Client: The target is anterior gradient protein 2-B from Xenopus laevis: KEIPAKVSKPQTLSRGWGDNLEWVQTYEEGLYKAKAENKPLMLINHRNDCPHSLALKKAFAEHQGIQKLAEEFILLNVVYDPTDKNLQLDGQYVPKIIFVDPSLVVRADLPGKYSNHQYTYEPADIDHLFENMKKALVLLKTEL

The starting antibody Fv, numbered sequentially along each chain, is: VH: QVQLQESGPGLVKPSQTLSLTCSFSGFSRLTLFVGWGWIRQPSGKGLEWLAYISRNGDTDYNPSLKSRLTISKDTSKNQVSLKITSVTAADTAVYFCARGVLGVDDYWGQGTLVTVSS VL: DIQMTQSTSSLSASVGDRVTITCRASQRINNYLAWYQQKPGKAVKLLIYYAKYLDSGVPSRFSGSGSGTDYTLTISSLQQEDFATYFCQQFSSDPLTFGQGTKLEIK

A model of the two together, with the target as the first chain:
Amino acid sequence: KEIPAKVSKPQTLSRGWGDNLEWVQTYEEGLYKAKAENKPLMLINHRNDCPHSLALKKAFAEHQGIQKLAEEFILLNVVYDPTDKNLQLDGQYVPKIIFVDPSLVVRADLPGKYSNHQYTYEPADIDHLFENMKKALVLLKTEL
Amino acid sequence: QVQLQESGPGLVKPSQTLSLTCSFSGFSRLTLFVGWGWIRQPSGKGLEWLAYISRNGDTDYNPSLKSRLTISKDTSKNQVSLKITSVTAADTAVYFCARGVLGVDDYWGQGTLVTVSS
Amino acid sequence: DIQMTQSTSSLSASVGDRVTITCRASQRINNYLAWYQQKPGKAVKLLIYYAKYLDSGVPSRFSGSGSGTDYTLTISSLQQEDFATYFCQQFSSDPLTFGQGTKLEIK
Repeated sequence: KEIPAKVSKPQTLSRGWGDNLEWVQTYEEGLYKAKAENKPLMLINHRNDCPHSLALKKAFAEHQGIQKLAEEFILLNVVYDPTDKNLQLDGQYVPKIIFVDPSLVVRADLPGKYSNHQYTYEPADIDHLFENMKKALVLLKTEL
Repeated sequence: QVQLQESGPGLVKPSQTLSLTCSFSGFSRLTLFVGWGWIRQPSGKGLEWLAYISRNGDTDYNPSLKSRLTISKDTSKNQVSLKITSVTAADTAVYFCARGVLGVDDYWGQGTLVTVSS
Repeated sequence: DIQMTQSTSSLSASVGDRVTITCRASQRINNYLAWYQQKPGKAVKLLIYYAKYLDSGVPSRFSGSGSGTDYTLTISSLQQEDFATYFCQQFSSDPLTFGQGTKLEIK
């Protein structure tokens, strides 16, 4: 089965993306919670030794609109590559921000500004990320 | 609309191979952790899981039946198939196909009755 | 294999009653448990997943609880359409196994 092995007791782990927000720790916890609460999931894939990840993290954490809007999401940040191709989309790279609808459908329709790493953002793109967060809150209807 | 529909032979003679097909529609290709499976219910009895196949093609079988089962999918036709070889009267049941997400079957077909009889 | 036991095979109740159906696993399943509703001639319906979460469109009168090996499905105020057979299923380990079912009948 493709199910993650188990769910551990959740702990909030912001990793610098916003200490006042609640963060789930695993894909499984996040996806079950998103489905149950009818909220989109925002997944941030990053690394501590990646300058682009660190720069985006700073812009994200300092953007008051994003921090406020993030309260409407199930939030997951991870430092490892996903195995499900639908979470990879156009490849494995960091930083990468993917939205998942409560129906568990990946919002591939919400890319960033770049053609070759479509789901990455630079600090200058932070307002585009804010707009995509707003679009992600418009939930998919009837799963089609 | 989301739909699952089983198709099967109705009547199969002992020792033959039972072939079932599930056609599905209305499901997004971008759904995470999705798989398809077969469950059966003999008359007056409980539900028995038979097999699953994931989007990636990974298969899981009920070990008590594994030597006789084959599950496969054809993504271009939105179909999942199950074969059961060397059937006996014990294989008489209503057969359900189901779509699974995160390990649970959130959509089931209405079932198709298969009777194994001479 | 993990055996799932629903100790009550049949339960009689009236509209408006609070009903509890129990399910016990032969070993710990870490909330990897689902509840399904089956009515004759109809597709089986998922009610509860991961022990406690309602599937989309399931009325709020249904709830799930429990942990470890002992799990319950509760219907807070029984409605006419709730007369059906209810199955639990573990999805902690293969083979996936179901309880034998509890048939809820009108008194």

Consultant: All structures and binding outcomes here are computed predictions, not measurements.

Client: In the first round, would heavy Ser28→His be a gain or a loss for binding?

Consultant: Neither one, as predicted. In CDR-H1, serine only grazes target Val105, while the larger histidine rests against it. Elsewhere contacts form and a hydrogen bond is lost, and the starting design remains the running best.

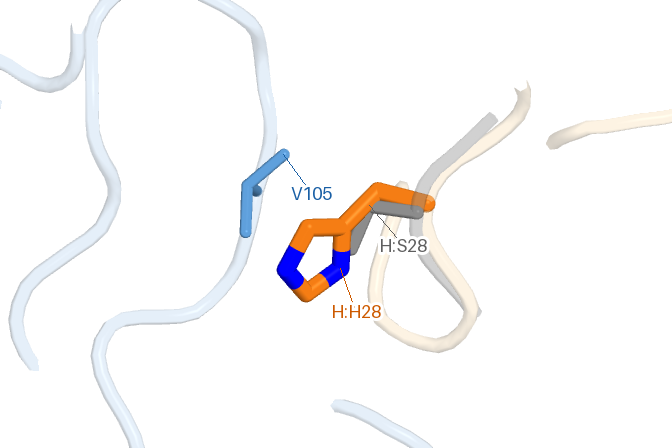
Heavy Ser28→His beside target Val105, with the old side chain gray, the new one orange and target residues blue. Dashes in these pictures mark polar contacts in a single prediction; the text counts only contacts that most of the models share.

Client: True or false: heavy Val101→Leu changes binding very little.

Consultant: False; predicted binding deteriorates. This CDR-H3 valine brushes target Leu104, whereas leucine packs against both Leu104 and Lys35. The added contact doesn't explain the loss, and valine stays.

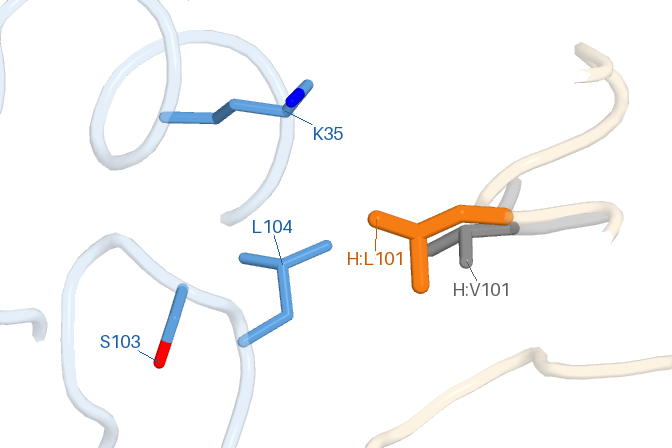
Heavy Val101→Leu near target Lys35 and Leu104.

Client: Gain, loss or no change from heavy Leu30→Met?

Consultant: A predicted loss, so leucine stays. Methionine makes a backbone hydrogen bond from CDR-H1 to target Val106 but gives up leucine's packing against Val105, which may be a poor trade here.

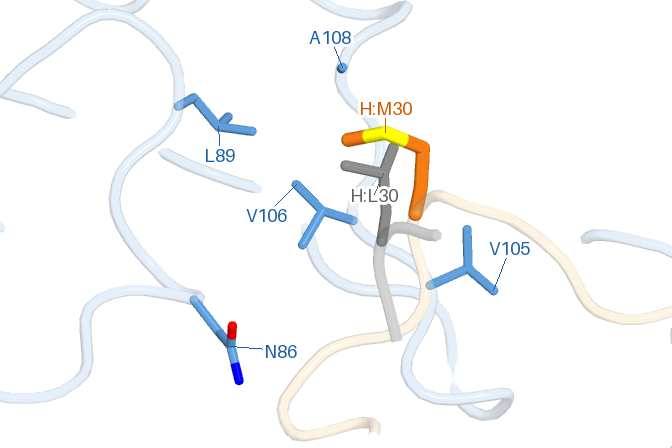
Heavy Leu30→Met near target Val105 and Val106.

Client: Does heavy Leu102→Tyr make the association less stable?

Consultant: Yes, the modelled association weakens, and the change is dropped. This CDR-H3 leucine nestles among target Leu31, Tyr32 and Leu104. Tyrosine instead contacts and hydrogen-bonds to target Glu28, and the binder shifts. The hydrophobic patch probably accommodates a large, polar-tipped ring poorly.

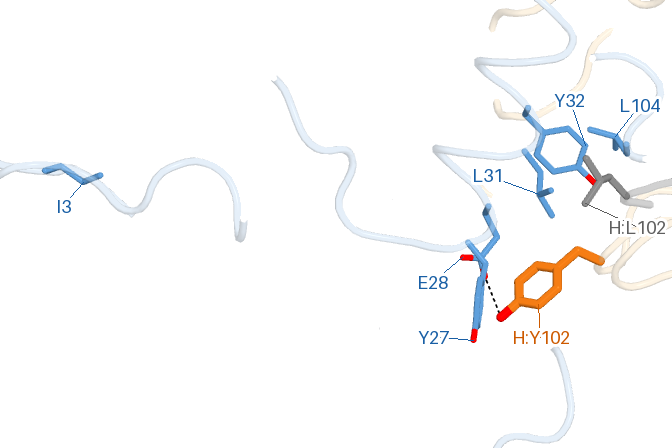
Heavy Leu102→Tyr among target Glu28, Leu31, Tyr32 and Leu104.

Client: Does heavy Leu30→Arg/heavy Val34→Leu/heavy Ser54→Asn/light Asp55→Glu sacrifice binding strength?

Consultant: No, predicted strength improves, making this the running best. Heavy Arg30 trades packing against target Val105 for Ala108 and a backbone hydrogen bond with Val106. Light Glu55, still acidic, keeps the salt bridge to target Lys35. Heavy positions 34 and 54 have no lasting target contact before or after. No single change can take the credit.

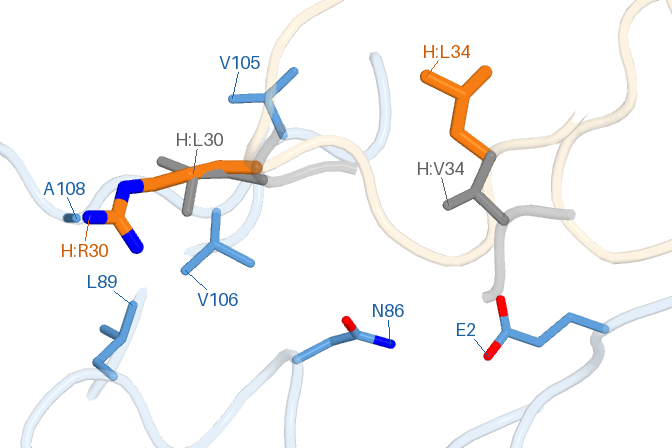
Heavy Leu30→Arg/heavy Val34→Leu with target Val105, Val106 and Ala108.

Client: Consider light Asp94→Glu. Does it raise, lower or preserve binding?

Consultant: It preserves predicted binding and isn't kept. Neither acid holds a target contact from this CDR-L3 site. The pose moves, with heavy Arg30 exchanging target Val106 and Ala108 for Val105 and a salt bridge to Glu143, to no net benefit.

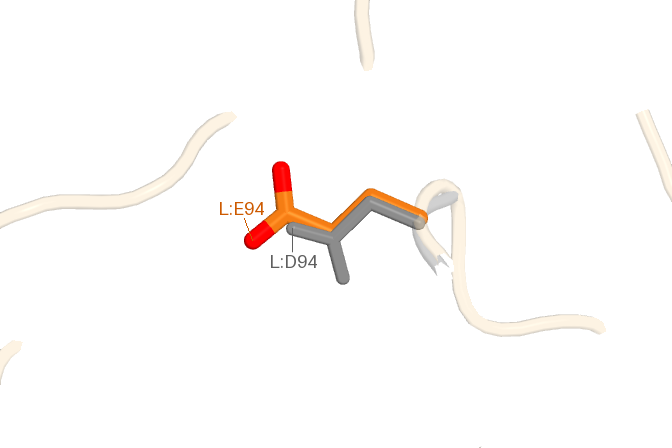
Light Asp94→Glu, with the old binder laid onto the new pose and no target residue close enough to draw.

Client: Would heavy Ser28→Asn/heavy Arg55→His/light Tyr32→Gln/light Tyr49→Trp be a gain or a loss?

Consultant: A large predicted loss, so all are discarded. Light Trp49, in the framework, keeps tyrosine's packing but lacks its hydroxyl and loses the hydrogen bond to target Ala36's backbone. Light Gln32 loses a hydrogen bond to target Glu28, while both heavy positions keep their partners. The missing bonds may matter, but the pose also shifts and the blame can't be divided.

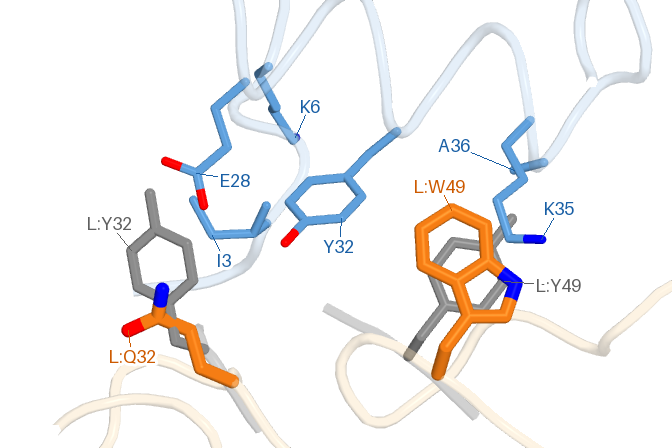
Light Tyr49→Trp/light Tyr32→Gln near target Glu28, Tyr32, Lys35 and Ala36.

Client: True or false: on the current running best, heavy Ser28→His changes binding very little.

Consultant: False, though narrowly; predicted binding improves slightly, and histidine is kept. Both residues lie against target Val105, and serine's backbone hydrogen bond to target Glu143 disappears, so the contacts don't account for the gain.

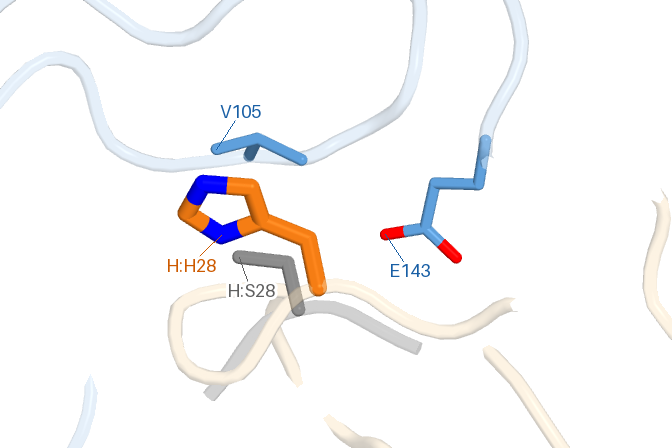
Heavy Ser28→His with target Val105 and Glu143.

Client: Gain, loss or no change from heavy Arg55→Leu?

Consultant: A predicted gain, and it joins the running best. This CDR-H2 arginine hydrogen-bonds to target Asn86, while leucine has no stable partner. Elsewhere, heavy Thr31 settles against target Leu104. Perhaps the bond doesn't repay the cost of restraining a flexible, charged side chain.

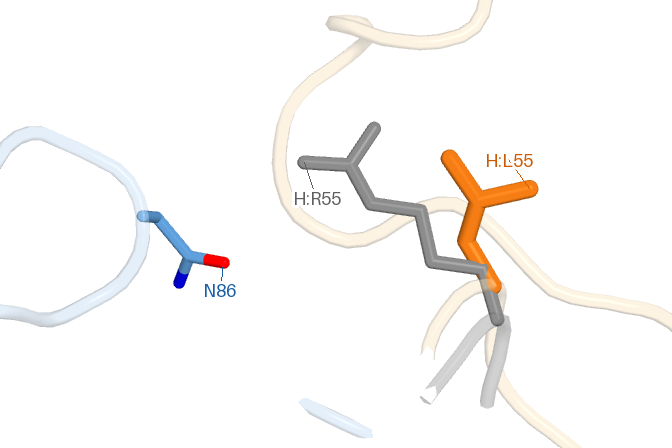
Heavy Arg55→Leu near target Asn86.

Client: Does heavy Arg30→Gly/heavy Phe33→Gly/heavy Gly103→Asn/light Phe91→Tyr make the association less stable?

Consultant: Yes, it is predicted to be less stable, and none is kept. Heavy Gly30 retains the backbone bond but loses target Leu89 and Ala108. Heavy Gly33 loses target Tyr27, Leu31 and the N-terminal stretch, and heavy Asn103 loses a backbone bond to target Glu2. Light Tyr91 swaps packing against target Ile3 for a hydrogen bond to target Tyr32, apparently too little compensation in the shifted pose.

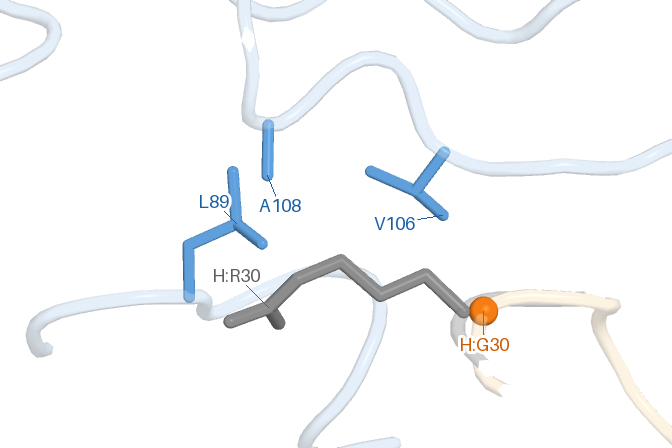
Heavy Arg30→Gly near target Leu89, Val106 and Ala108.

Client: Does heavy Phe33→Ile/heavy Gly103→Trp/light Tyr49→Met/light Tyr53→His sacrifice binding strength?

Consultant: Yes, predicted strength falls sharply, so the running best stands. Beforehand, the light tyrosines cover target Tyr32, Lys35 and Ala36, and both heavy residues touch the target's N-terminal stretch. The variant can't be placed reliably on the target, leaving its contacts and the cause unknown.

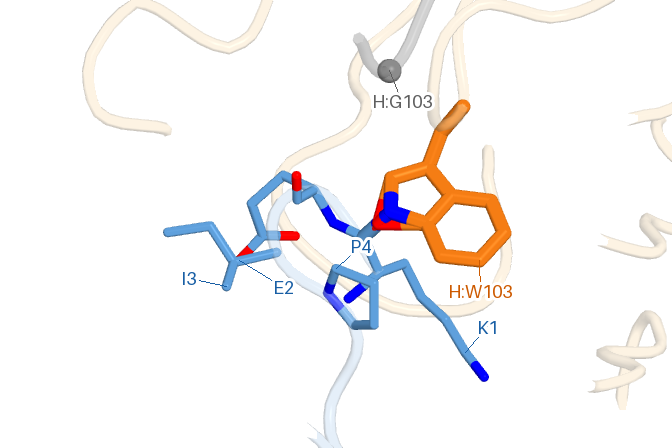
Heavy Gly103→Trp near target Lys1 to Pro4, with the old binder laid onto the new pose.

Client: Consider heavy Phe33→Gly alone. Does it raise, lower or preserve binding?

Consultant: It preserves predicted binding, and phenylalanine stays. Removing this CDR-H1 ring costs packing that includes target Tyr27 and Leu31, but the binder resettles and heavy Asn56 engages target Lys85, possibly compensating. A well-packed residue can be dispensable.

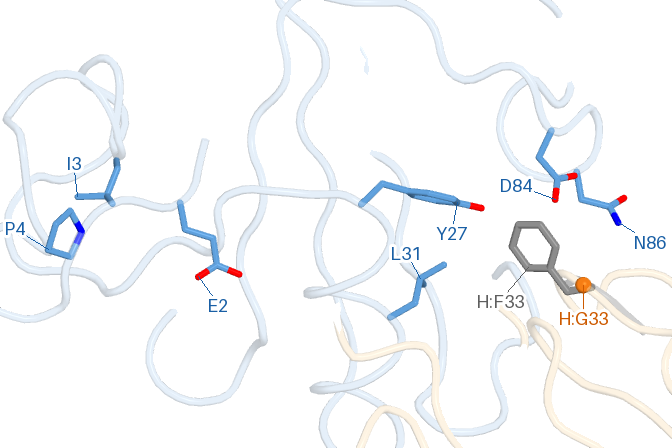
Heavy Phe33→Gly near target Tyr27, Leu31 and Asp84.

Client: Would heavy Val101→Leu be a gain or a loss on the present running best?

Consultant: A predicted gain, and it is carried forward. Both side chains pack against target Leu104. The longer leucine may fit better now, but the same change hurts the starting design, and the contacts don't explain the reversal. Its value seems to depend on the surrounding sequence.

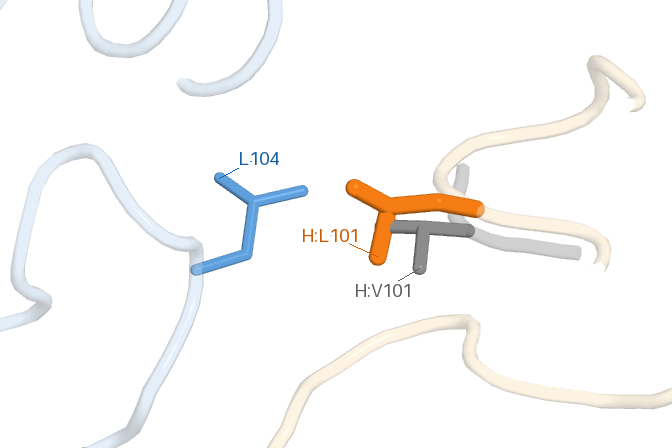
Heavy Val101→Leu beside target Leu104.

Client: True or false: heavy Leu102→Val changes binding very little.

Consultant: True, as modelled, so leucine stays. Valine keeps target Tyr32 and Leu104, along with the backbone hydrogen bond, and exchanges target Leu31 for Pro4. Unlike tyrosine, a smaller aliphatic residue appears to suit this patch.

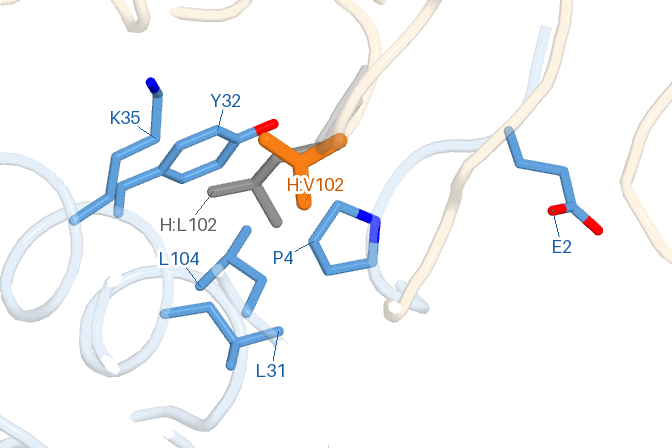
Heavy Leu102→Val among target Pro4, Leu31, Tyr32 and Leu104.

Client: Gain, loss or no change from heavy Arg29→Lys?

Consultant: No change is predicted, and arginine remains. Neither residue steadily touches the target from this CDR-H1 position, and the positive charge is conserved, which probably makes the swap harmless.

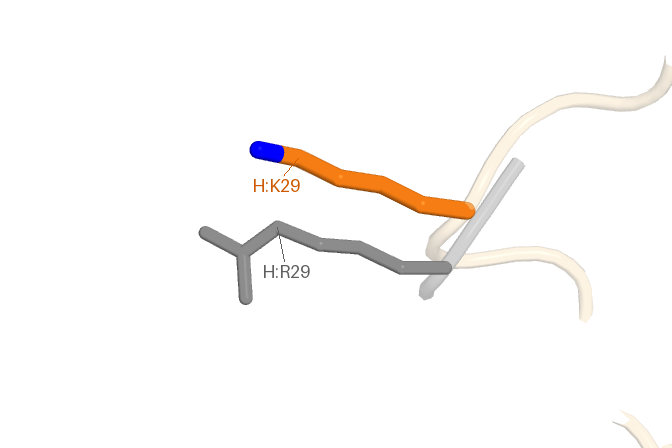
Heavy Arg29→Lys, with no target residue close enough to draw.

Client: Does light Tyr32→Lys make the association less stable?

Consultant: No, computed stability is about the same, and it isn't adopted. The CDR-L1 tyrosine skims target Glu28 and Tyr32, whereas lysine forms a salt bridge with that glutamate. The cost of drawing both charges out of water may cancel the attraction.

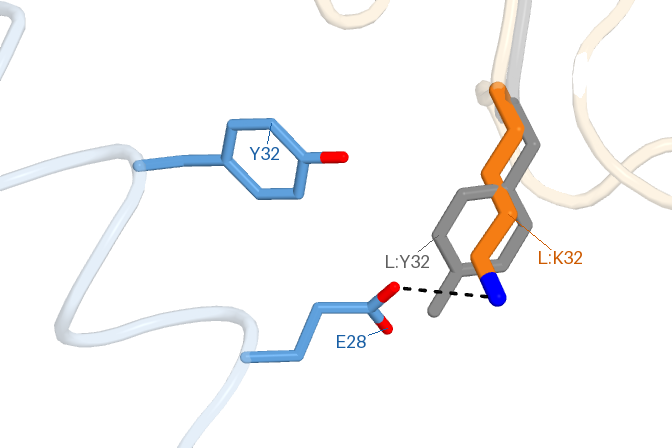
Light Tyr32→Lys near target Glu28 and Tyr32.

Client: Does heavy Arg30→Asn sacrifice binding strength?

Consultant: No, predicted strength is preserved, though arginine stays. Asparagine loses packing against target Leu89 and Ala108 but keeps the backbone bond to Val106, suggesting that arginine's length and charge are optional. That bond alone guarantees nothing, since the earlier methionine makes it too.

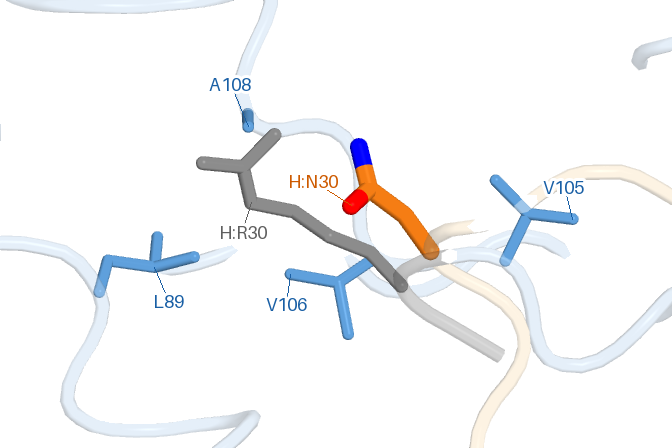
Heavy Arg30→Asn near target Leu89, Val106 and Ala108.

Client: Consider heavy Phe33→Gly/heavy Asn56→Gly/heavy Asp60→Tyr/heavy Leu102→Val. Does it raise, lower or preserve binding?

Consultant: It preserves predicted binding, leaving the running best unchanged. In a shifted pose, heavy Gly33 replaces ring packing with a backbone hydrogen bond to target Asp84. Heavy Val102 holds target Leu31 and Tyr32, trading Leu104 for Glu28. Heavy positions 56 and 60 have little or no contact either way. This fits the tolerance of heavy Gly33 and Val102 individually.

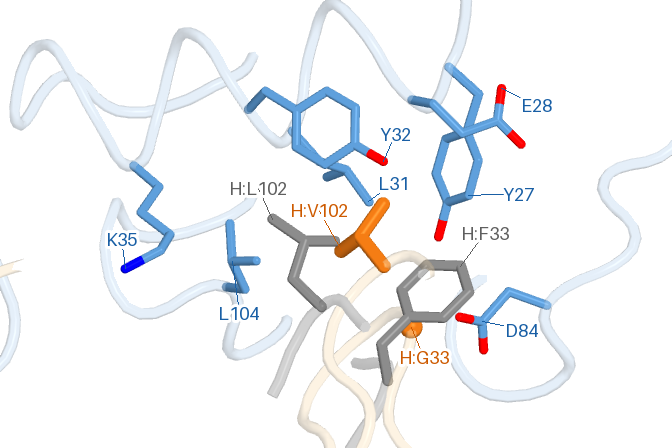
Heavy Leu102→Val/heavy Phe33→Gly near target Glu28, Leu31, Tyr32 and Asp84.

Client: Would heavy Arg30→Trp/light Tyr50→Gly/light Tyr53→Val/light Phe91→Trp be a gain or a loss?

Consultant: A large predicted loss, and the set is dropped. Both CDR-L2 tyrosines press against target Tyr32, while their small replacements scarcely reach the target. Heavy Trp30 packs against target Val106 and Ala108, light Trp91 meets target Tyr32, and the pose moves. Losing the tyrosine rings is a plausible cause, though this round doesn't isolate it.

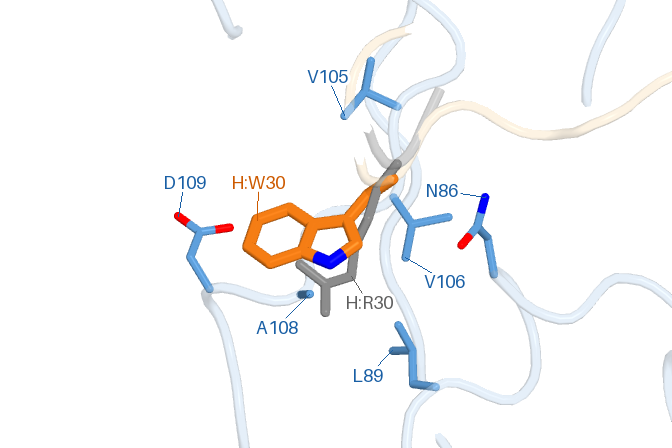
Heavy Arg30→Trp near target Leu89, Val106 and Ala108.

Client: Which design is best overall?

Consultant: The one carrying heavy Ser28→His/Leu30→Arg/Val34→Leu/Ser54→Asn/Arg55→Leu/Val101→Leu and light Asp55→Glu. It is predicted to bind far better than the start, with a confidently modelled interface: VH: QVQLQESGPGLVKPSQTLSLTCSFSGFHRRTLFLGWGWIRQPSGKGLEWLAYINLNGDTDYNPSLKSRLTISKDTSKNQVSLKITSVTAADTAVYFCARGLLGVDDYWGQGTLVTVSS VL: DIQMTQSTSSLSASVGDRVTITCRASQRINNYLAWYQQKPGKAVKLLIYYAKYLESGVPSRFSGSGSGTDYTLTISSLQQEDFATYFCQQFSSDPLTFGQGTKLEIK

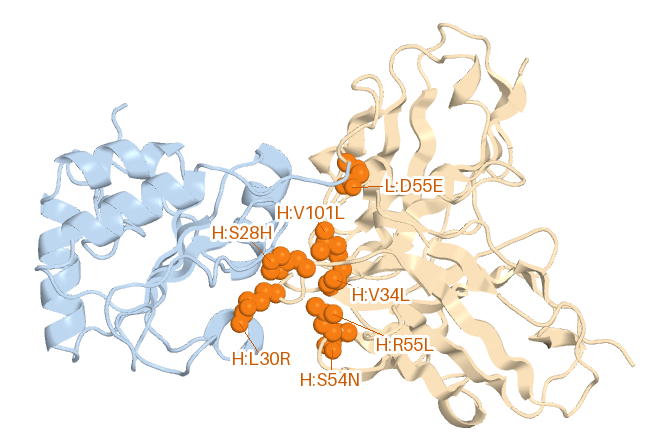
The whole final complex, with the target pale blue, the binder pale orange and side chains that differ from the start as orange spheres.

Client: What does this target want from a binder?

Consultant: The predictions favor hydrophobic packing supported by backbone hydrogen bonds. In CDR-H1, heavy Arg30 and Leu32 pair with the backbone of target Val106 and Leu104, respectively. Heavy Leu32, never varied, also packs against target Leu31, Asn86, Leu87, Val100 and Val106, while heavy His28 covers target Val105. In CDR-H3, they favor leucine or valine over tyrosine at heavy 102, and leucine at heavy 101 only with the other retained changes present. Leucine also beats arginine at heavy 55, without any lasting contact.

On the target helix, the favored design keeps light Tyr49, Tyr50 and Tyr53 around target Tyr32, and an acid at light 55 opposite target Lys35. Avoid replacing those tyrosines: every round that does so is predicted to bind far worse, although each includes other changes. Heavy positions 29 and 33 are more forgiving, and an added salt bridge or extra packing need not improve predicted binding.